The starting design is an antibody Fv modelled against a bacterial MmcQ/YjbR family DNA-binding protein, with CDR-H2 lying along a helix and strand of the target and the light chain loops covering the stretch just before that helix.

Target sequence: MDRITVNPLTFADVCALAATLPSVEVGTSYGTPALKVRDKAFARLWEDGTTLVLKVPFAVRDHLLASAPATYFVTDHYLGYPAVLVRLGAANTEELTPLLEEAWRQVAPKRLLQEHERLHGDSKSQPG

Starting design: VH: EVQLVESGGGLVQPGGSLRLSCAASEFLSLKDVMSWVRQAPGKGLEWVSVIFGPRLTVYADSVKGRFTISRDSSKNTLYLQMNSLRAEDTAVYYCARGYMKPYYDYWGQGTLVTVSS VL: DIQMTQPPSPLFASVGDRVTITCRASQSIINRVAWYQQKPGKAPKLLIYKASNLQSGVPSRFSGSGSETEFTLTISSLQPDDFATYYCQQDYSPYVTFGQGTKVEIK

Every structure here is computed, and every verdict on binding is a prediction drawn from a modelled interface rather than a measurement. HC and LC mark the binder's heavy and light chains, each numbered sequentially rather than by an antibody scheme.

HC F52, P54, L56 and V58 cover target C15, A16, A18, A19, T20, V24 and V26, while HC R55 hydrogen-bonds to the T20 backbone. HC K101 and LC R32 form salt bridges with target D13. LC Y92, P94 and Y95 rest against target T10, F11, A12, C15 and V26. Each mutant is compared with the reference, the best design up to that point.

Which label fits HC F52Y, R55S and L56V together: beneficial, detrimental or neutral?

Prediction: Beneficial, and this mutant becomes the reference. In CDR-H2, Y52 keeps the ring contact with target C15 and A16, and V56 reaches the same hydrophobic patch as leucine. S55 trades arginine's bond to target T20 for backbone bonds at A19 and L21, and lies against P22. HC P54 leaves T20, but HC T57 now pairs backbone to backbone with target V24 and V26, and HC Y59 meets E25. Smaller side chains may let the loop settle against the strand, though no single change can take the credit.

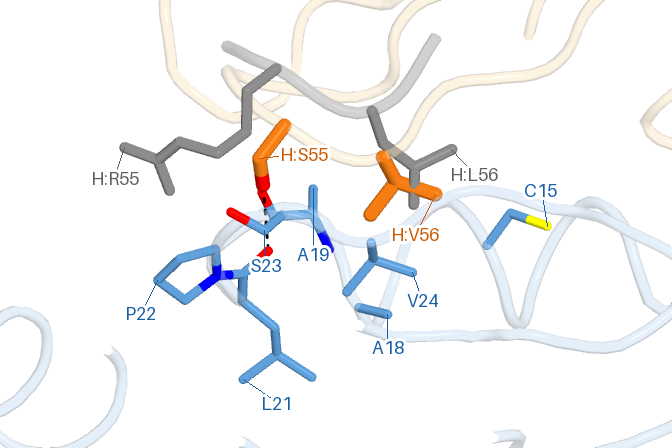
HC L56V and R55S beside target C15, A18, A19 and L21 through V24, with old side chains gray, new ones orange and target residues blue. The close-ups each come from a single predicted structure, whose polar contacts are dashed; the text goes by what most predictions agree on, which may be fewer bonds.

Were the binder to carry HC K101Y, how would it fare?

Prediction: Likely on par with the reference, which stays. This CDR-H3 lysine forms a salt bridge with target D13, whereas tyrosine only grazes it. The bridge seems dispensable, perhaps because LC R32 also pairs with that aspartate.

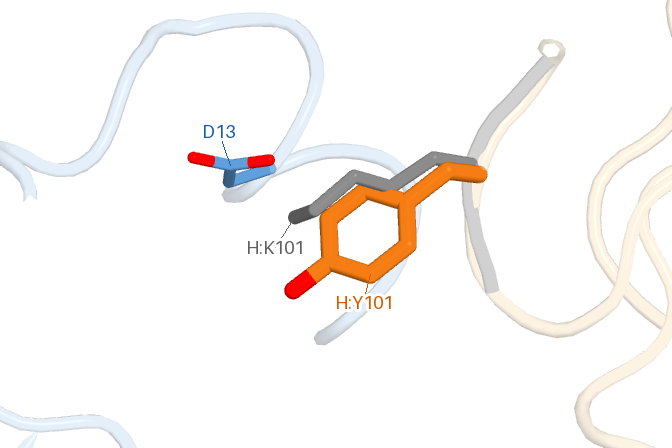
HC K101Y beside target D13.

Would a mutant with HC G53P, V58L and Y59V bind less well than the reference?

Prediction: Yes, far less well, with no reliable placement on the target. In the reference, G53 skims target A19, while V58 and Y59 lie against V26 and E25. Proline could distort CDR-H2, and the other changes could disturb its fit along the strand, but their effects cannot be separated.

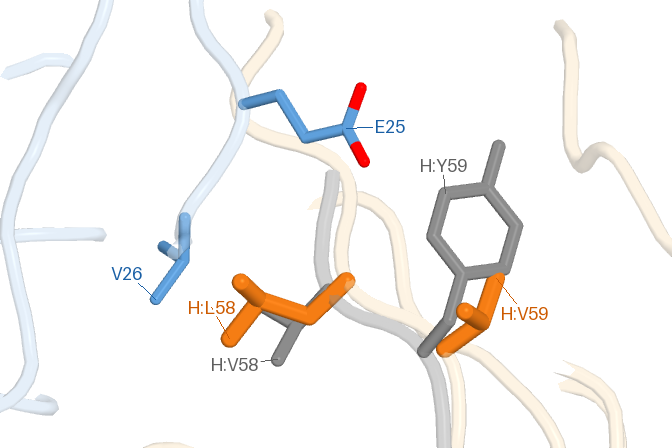
HC V58L and Y59V near target E25 and V26, with the mutant laid onto the earlier design's pose.

If the reference acquires HC S55R and V56L, which way does binding move?

Prediction: Sharply downward. Both positions return to their starting residues. R55 touches target P22 without serine's backbone bonds, and L56 keeps A18, A19 and V24 but misses C15. The HC T57 strand pairing and the HC Y59 contact with target E25 disappear. Y52 is still present, so it evidently cannot sustain the earlier gain alone.

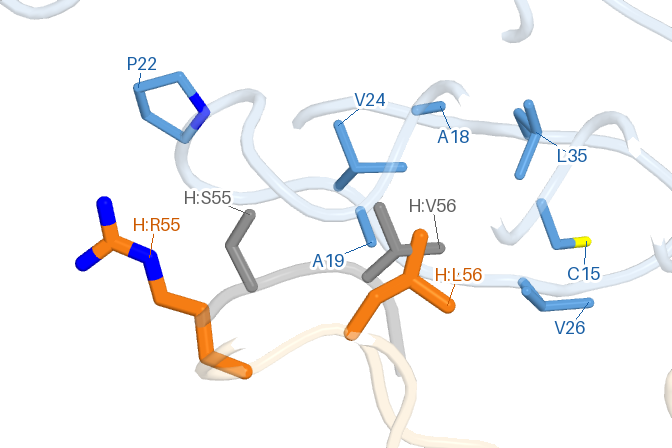
HC V56L and S55R among target C15, A18, A19, P22, V24, V26 and L35.

What are HC V56L and LC Y92F likely to do to binding?

Prediction: Likely diminish it. L56 covers the same residues as valine, but HC S55 loses its hold on target A19 and P22, and HC Y59 leaves E25. HC K64, in the framework, gains a bond to the target V26 backbone. In CDR-L3, F92 stays on target T10 but lacks the hydroxyl that reached the G49 backbone. Either change could be responsible. The strand pairing survives leucine here, which points to R55 as the cause of its loss in the previous mutant.

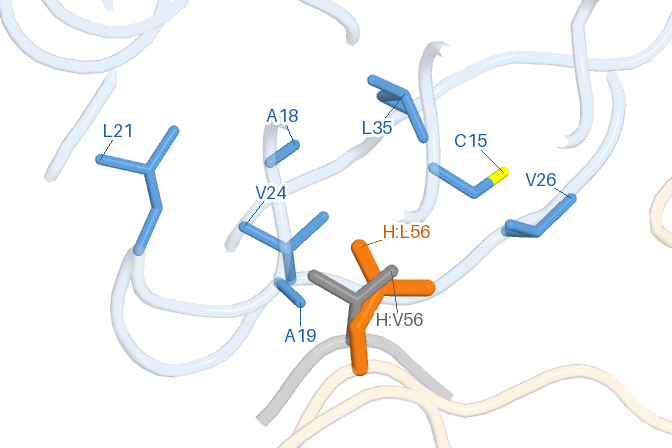
HC V56L among target C15, A18, A19, L21, V24, V26 and L35.

Suppose someone swaps in LC I30Q: is that an upgrade?

Prediction: Yes, an upgrade, and the new reference. Isoleucine in CDR-L1 simply rests on target P8. Glutamine keeps that contact and adds a hydrogen bond to the P8 backbone. LC R32 bonds there too, releasing target T10, while HC V56 slips off C15. An exposed loop backbone offers polar partners, which plausibly explains why an amide suits this spot.

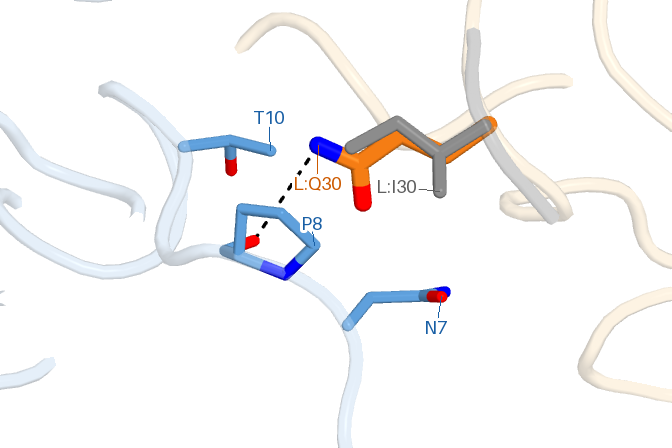
LC I30Q beside target N7, P8 and T10.

Should we call HC L30F with LC Y92R beneficial, detrimental or neutral?

Prediction: Strongly detrimental, and the model finds no convincing complex. In the reference, L30 of CDR-H1 only brushes target A19 and T20, while Y92 lies on T10 and bonds to it through its own backbone. A bulkier residue at the rim or a charge in place of the ring could each be disruptive.

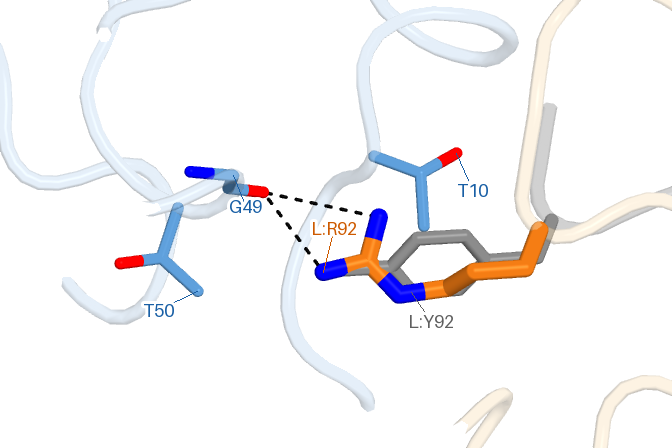
LC Y92R near target T10, G49 and T50.

How would a binder carrying HC V33I compare with the reference?

Prediction: Likely about level, so the change is not kept. Neither valine nor isoleucine at this CDR-H1 position makes a lasting contact with the target, and the extra carbon appears to be tolerated.

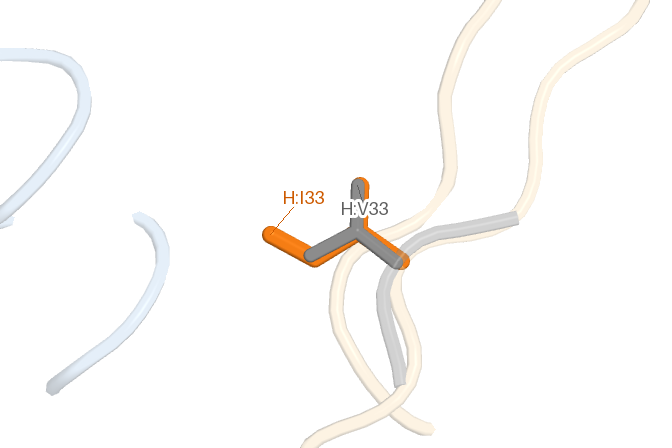
HC V33I, with no target residue close enough to be drawn.

Would the HC Y52V mutant bind less well?

Prediction: Yes, much less well. Tyrosine spans C15 and A16 on the target helix, while valine reaches only A16. These small target side chains probably leave room that a broad ring fills and a short branch cannot.

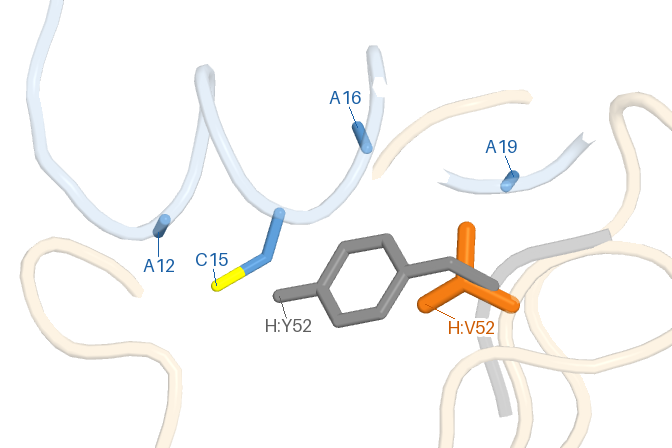
HC Y52V facing target A12, C15, A16 and A19.

Where does binding go if the reference takes on HC Y52V and S55N together?

Prediction: Steeply downward. V52 again misses target C15. N55 keeps the bond to the target A19 backbone and touches L21 and P22, but loses serine's bond to L21. Since Y52V alone already produces a large predicted loss, we learn little about asparagine, except that it offers no rescue.

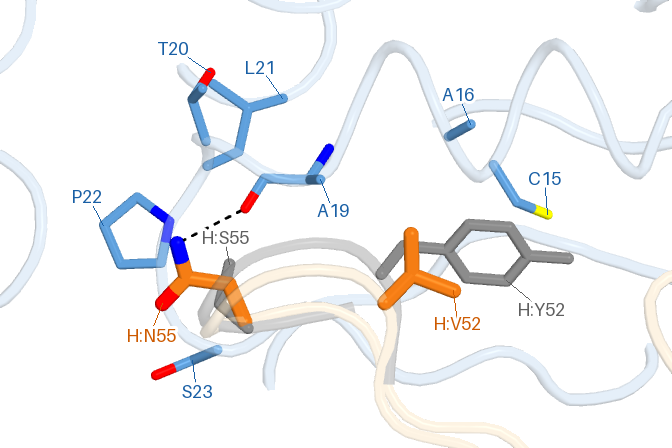
HC S55N and Y52V near target C15, A16 and A19 through S23.

What is the likely effect of HC L30F, HC G53Y and LC Y92W?

Prediction: Much weaker binding, with no dependable docked arrangement. All three changes add bulk, at HC positions that just reach target A19 and an LC position already seated on T10. Crowding is a reasonable guess, but we cannot say where it arises.

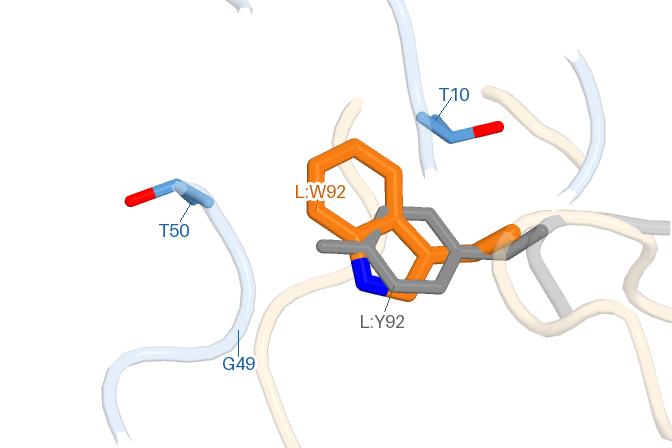
LC Y92W near target T10, G49 and T50.

Would swapping in LC R32F be an upgrade?

Prediction: No, a large downgrade. This CDR-L1 arginine bonds to the target P8 backbone and forms a salt bridge with D13. Phenylalanine can do neither, and settles against N7 and T10. HC V56 regains target C15, but the added packing apparently cannot replace the polar contacts. Compare HC K101Y: the two partners of D13 are not equally expendable.

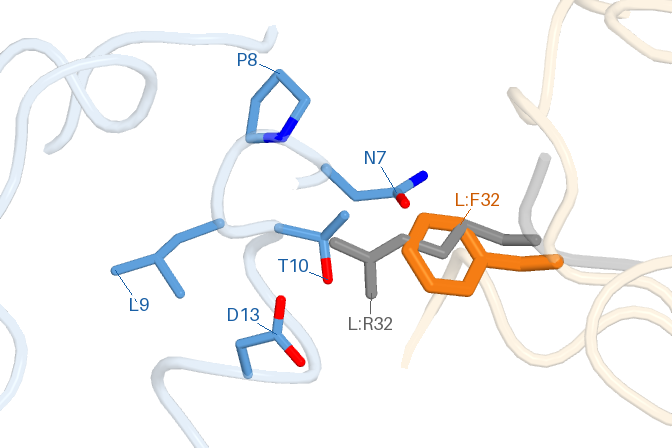
LC R32F beside target N7, P8, L9, T10 and D13.

Is HC S55V beneficial, detrimental or neutral?

Prediction: Severely detrimental, leaving the binder without a credible position on the target. Serine bonds to the backbone of target A19 and L21 and nestles against P22. Valine is only a little larger, but it is branched and has no hydroxyl. Taken with the arginine mutant, this suggests a site that needs both small size and hydrogen bonding.

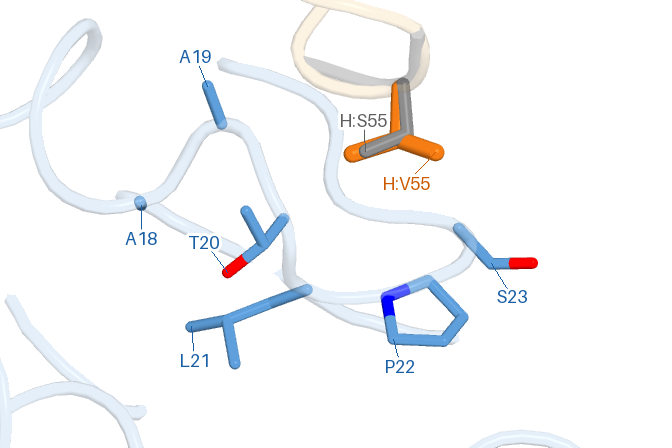
HC S55V beside target A18 through S23.

With LC Q30I and Y92S, how would the binder fare?

Prediction: Likely far worse than the reference. I30 still touches target P8 but gives up the hydrogen bond, undoing an earlier gain. S92 merely skims target T10, F11 and A12, losing tyrosine's packing and backbone bond at T10. LC R32 moves against T10, apparently without compensating. Both changes may contribute.

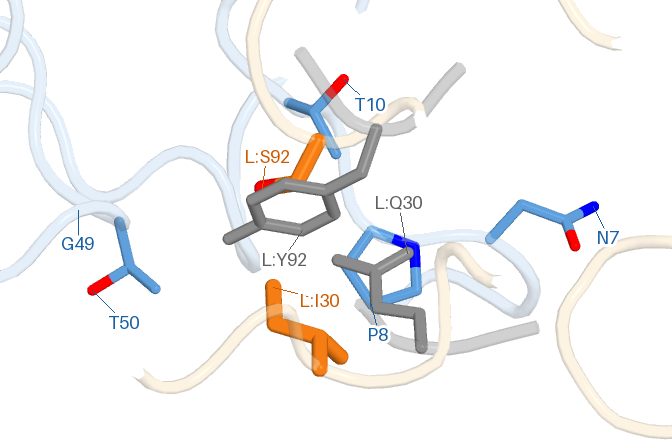
LC Y92S and Q30I near target N7, P8, T10, G49 and T50.

Would a mutant with HC P54R and P102Q bind less well than the reference?

Prediction: No, it would bind better, and it becomes the reference. P54 hardly reaches target A19, whereas R54 makes a backbone-to-backbone bond with it and lies across T20 and P22. Proline has no backbone NH to donate, so replacing it may permit that bond. HC S55 shifts its own bond from target A19 to S23, HC V56 trades A19 for C15, and HC L30 settles on T20. Position 102 in CDR-H3 has no steady target contact before or after. The contacts point to R54, but an indirect contribution from Q102 remains possible.

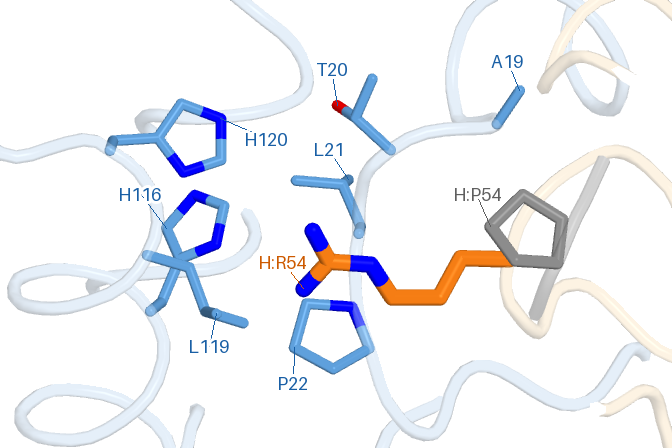
HC P54R with target A19, T20, L21, P22, H116, L119 and H120.

If the reference acquires LC Y95R, which direction does binding take?

Prediction: Downward, most likely. The CDR-L3 tyrosine rests on target V26, and arginine finds no lasting contact. A flexible, charged side chain is presumably a poor cover for this hydrophobic spot on the strand.

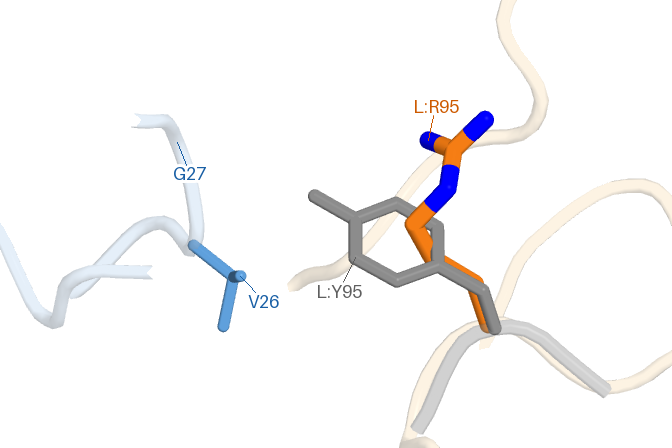
LC Y95R beside target V26 and G27.

What are HC G53D, HC V56N and LC R32K likely to do to binding?

Prediction: Likely diminish it greatly, and no trustworthy pose emerges. D53 adds charge where glycine sat near target A19. N56 puts an amide where valine covered target C15, A18 and V24. K32 keeps the positive charge but may not link target P8 and D13 as arginine does. Any of these could contribute.

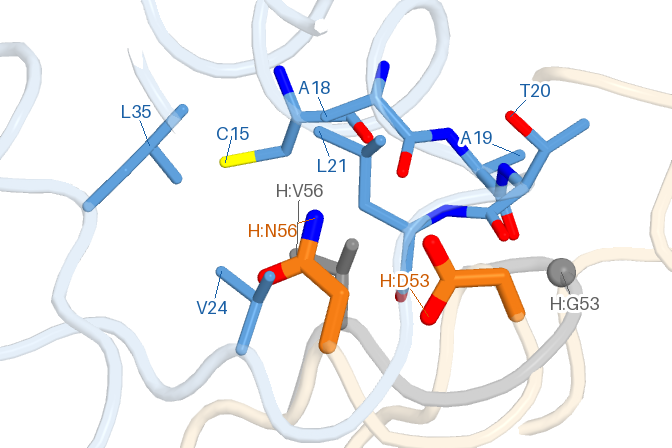
HC V56N and G53D near target C15, A18 through L21, V24 and L35, with the mutant laid onto the earlier design's pose.

The best design overall carries HC F52Y, P54R, R55S, L56V and P102Q with LC I30Q. It is predicted to bind far better than the starting design, and its interface is modelled with confidence.

Final design: VH: EVQLVESGGGLVQPGGSLRLSCAASEFLSLKDVMSWVRQAPGKGLEWVSVIYGRSVTVYADSVKGRFTISRDSSKNTLYLQMNSLRAEDTAVYYCARGYMKQYYDYWGQGTLVTVSS VL: DIQMTQPPSPLFASVGDRVTITCRASQSIQNRVAWYQQKPGKAPKLLIYKASNLQSGVPSRFSGSGSETEFTLTISSLQPDDFATYYCQQDYSPYVTFGQGTKVEIK

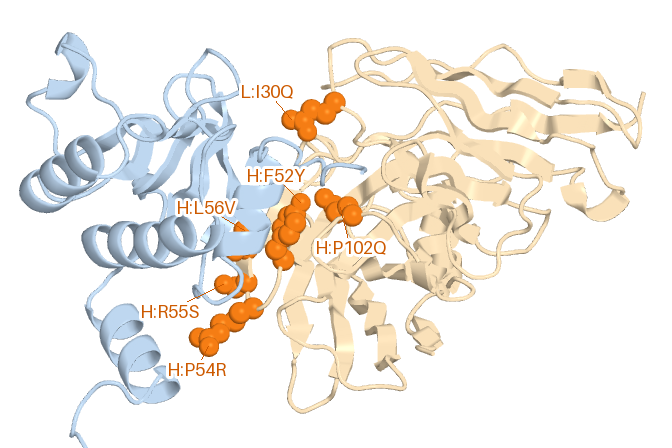
The whole final complex, with the target pale blue, the binder pale orange and side chains that differ from the start as orange spheres.

So what does this target want? The predictions favor a CDR-H2 that fits closely from the helix to the strand: an aromatic ring at HC 52 over target C15 and A16, a small hydrogen-bonding serine at HC 55, and a compact hydrophobic residue at HC 56, with HC T57 pairing along target V24 and V26. Arginine at HC 54 is favored too, though it appears only alongside Q102. On the light chain, they favor glutamine at LC 30 for the target P8 backbone, arginine at LC 32 for P8 and D13, and tyrosine at LC 95 over V26.

HC G53 and LC Y92 are prudent to keep, since every mutant altering them is predicted to lose ground, although always in company with other changes. HC 33 and HC 101 appear more forgiving. The predictions argue against shrinking the ring at HC 52, putting a long or nonpolar side chain at HC 55, trading the polar contacts of LC 32 for packing, or placing a charge at LC 95.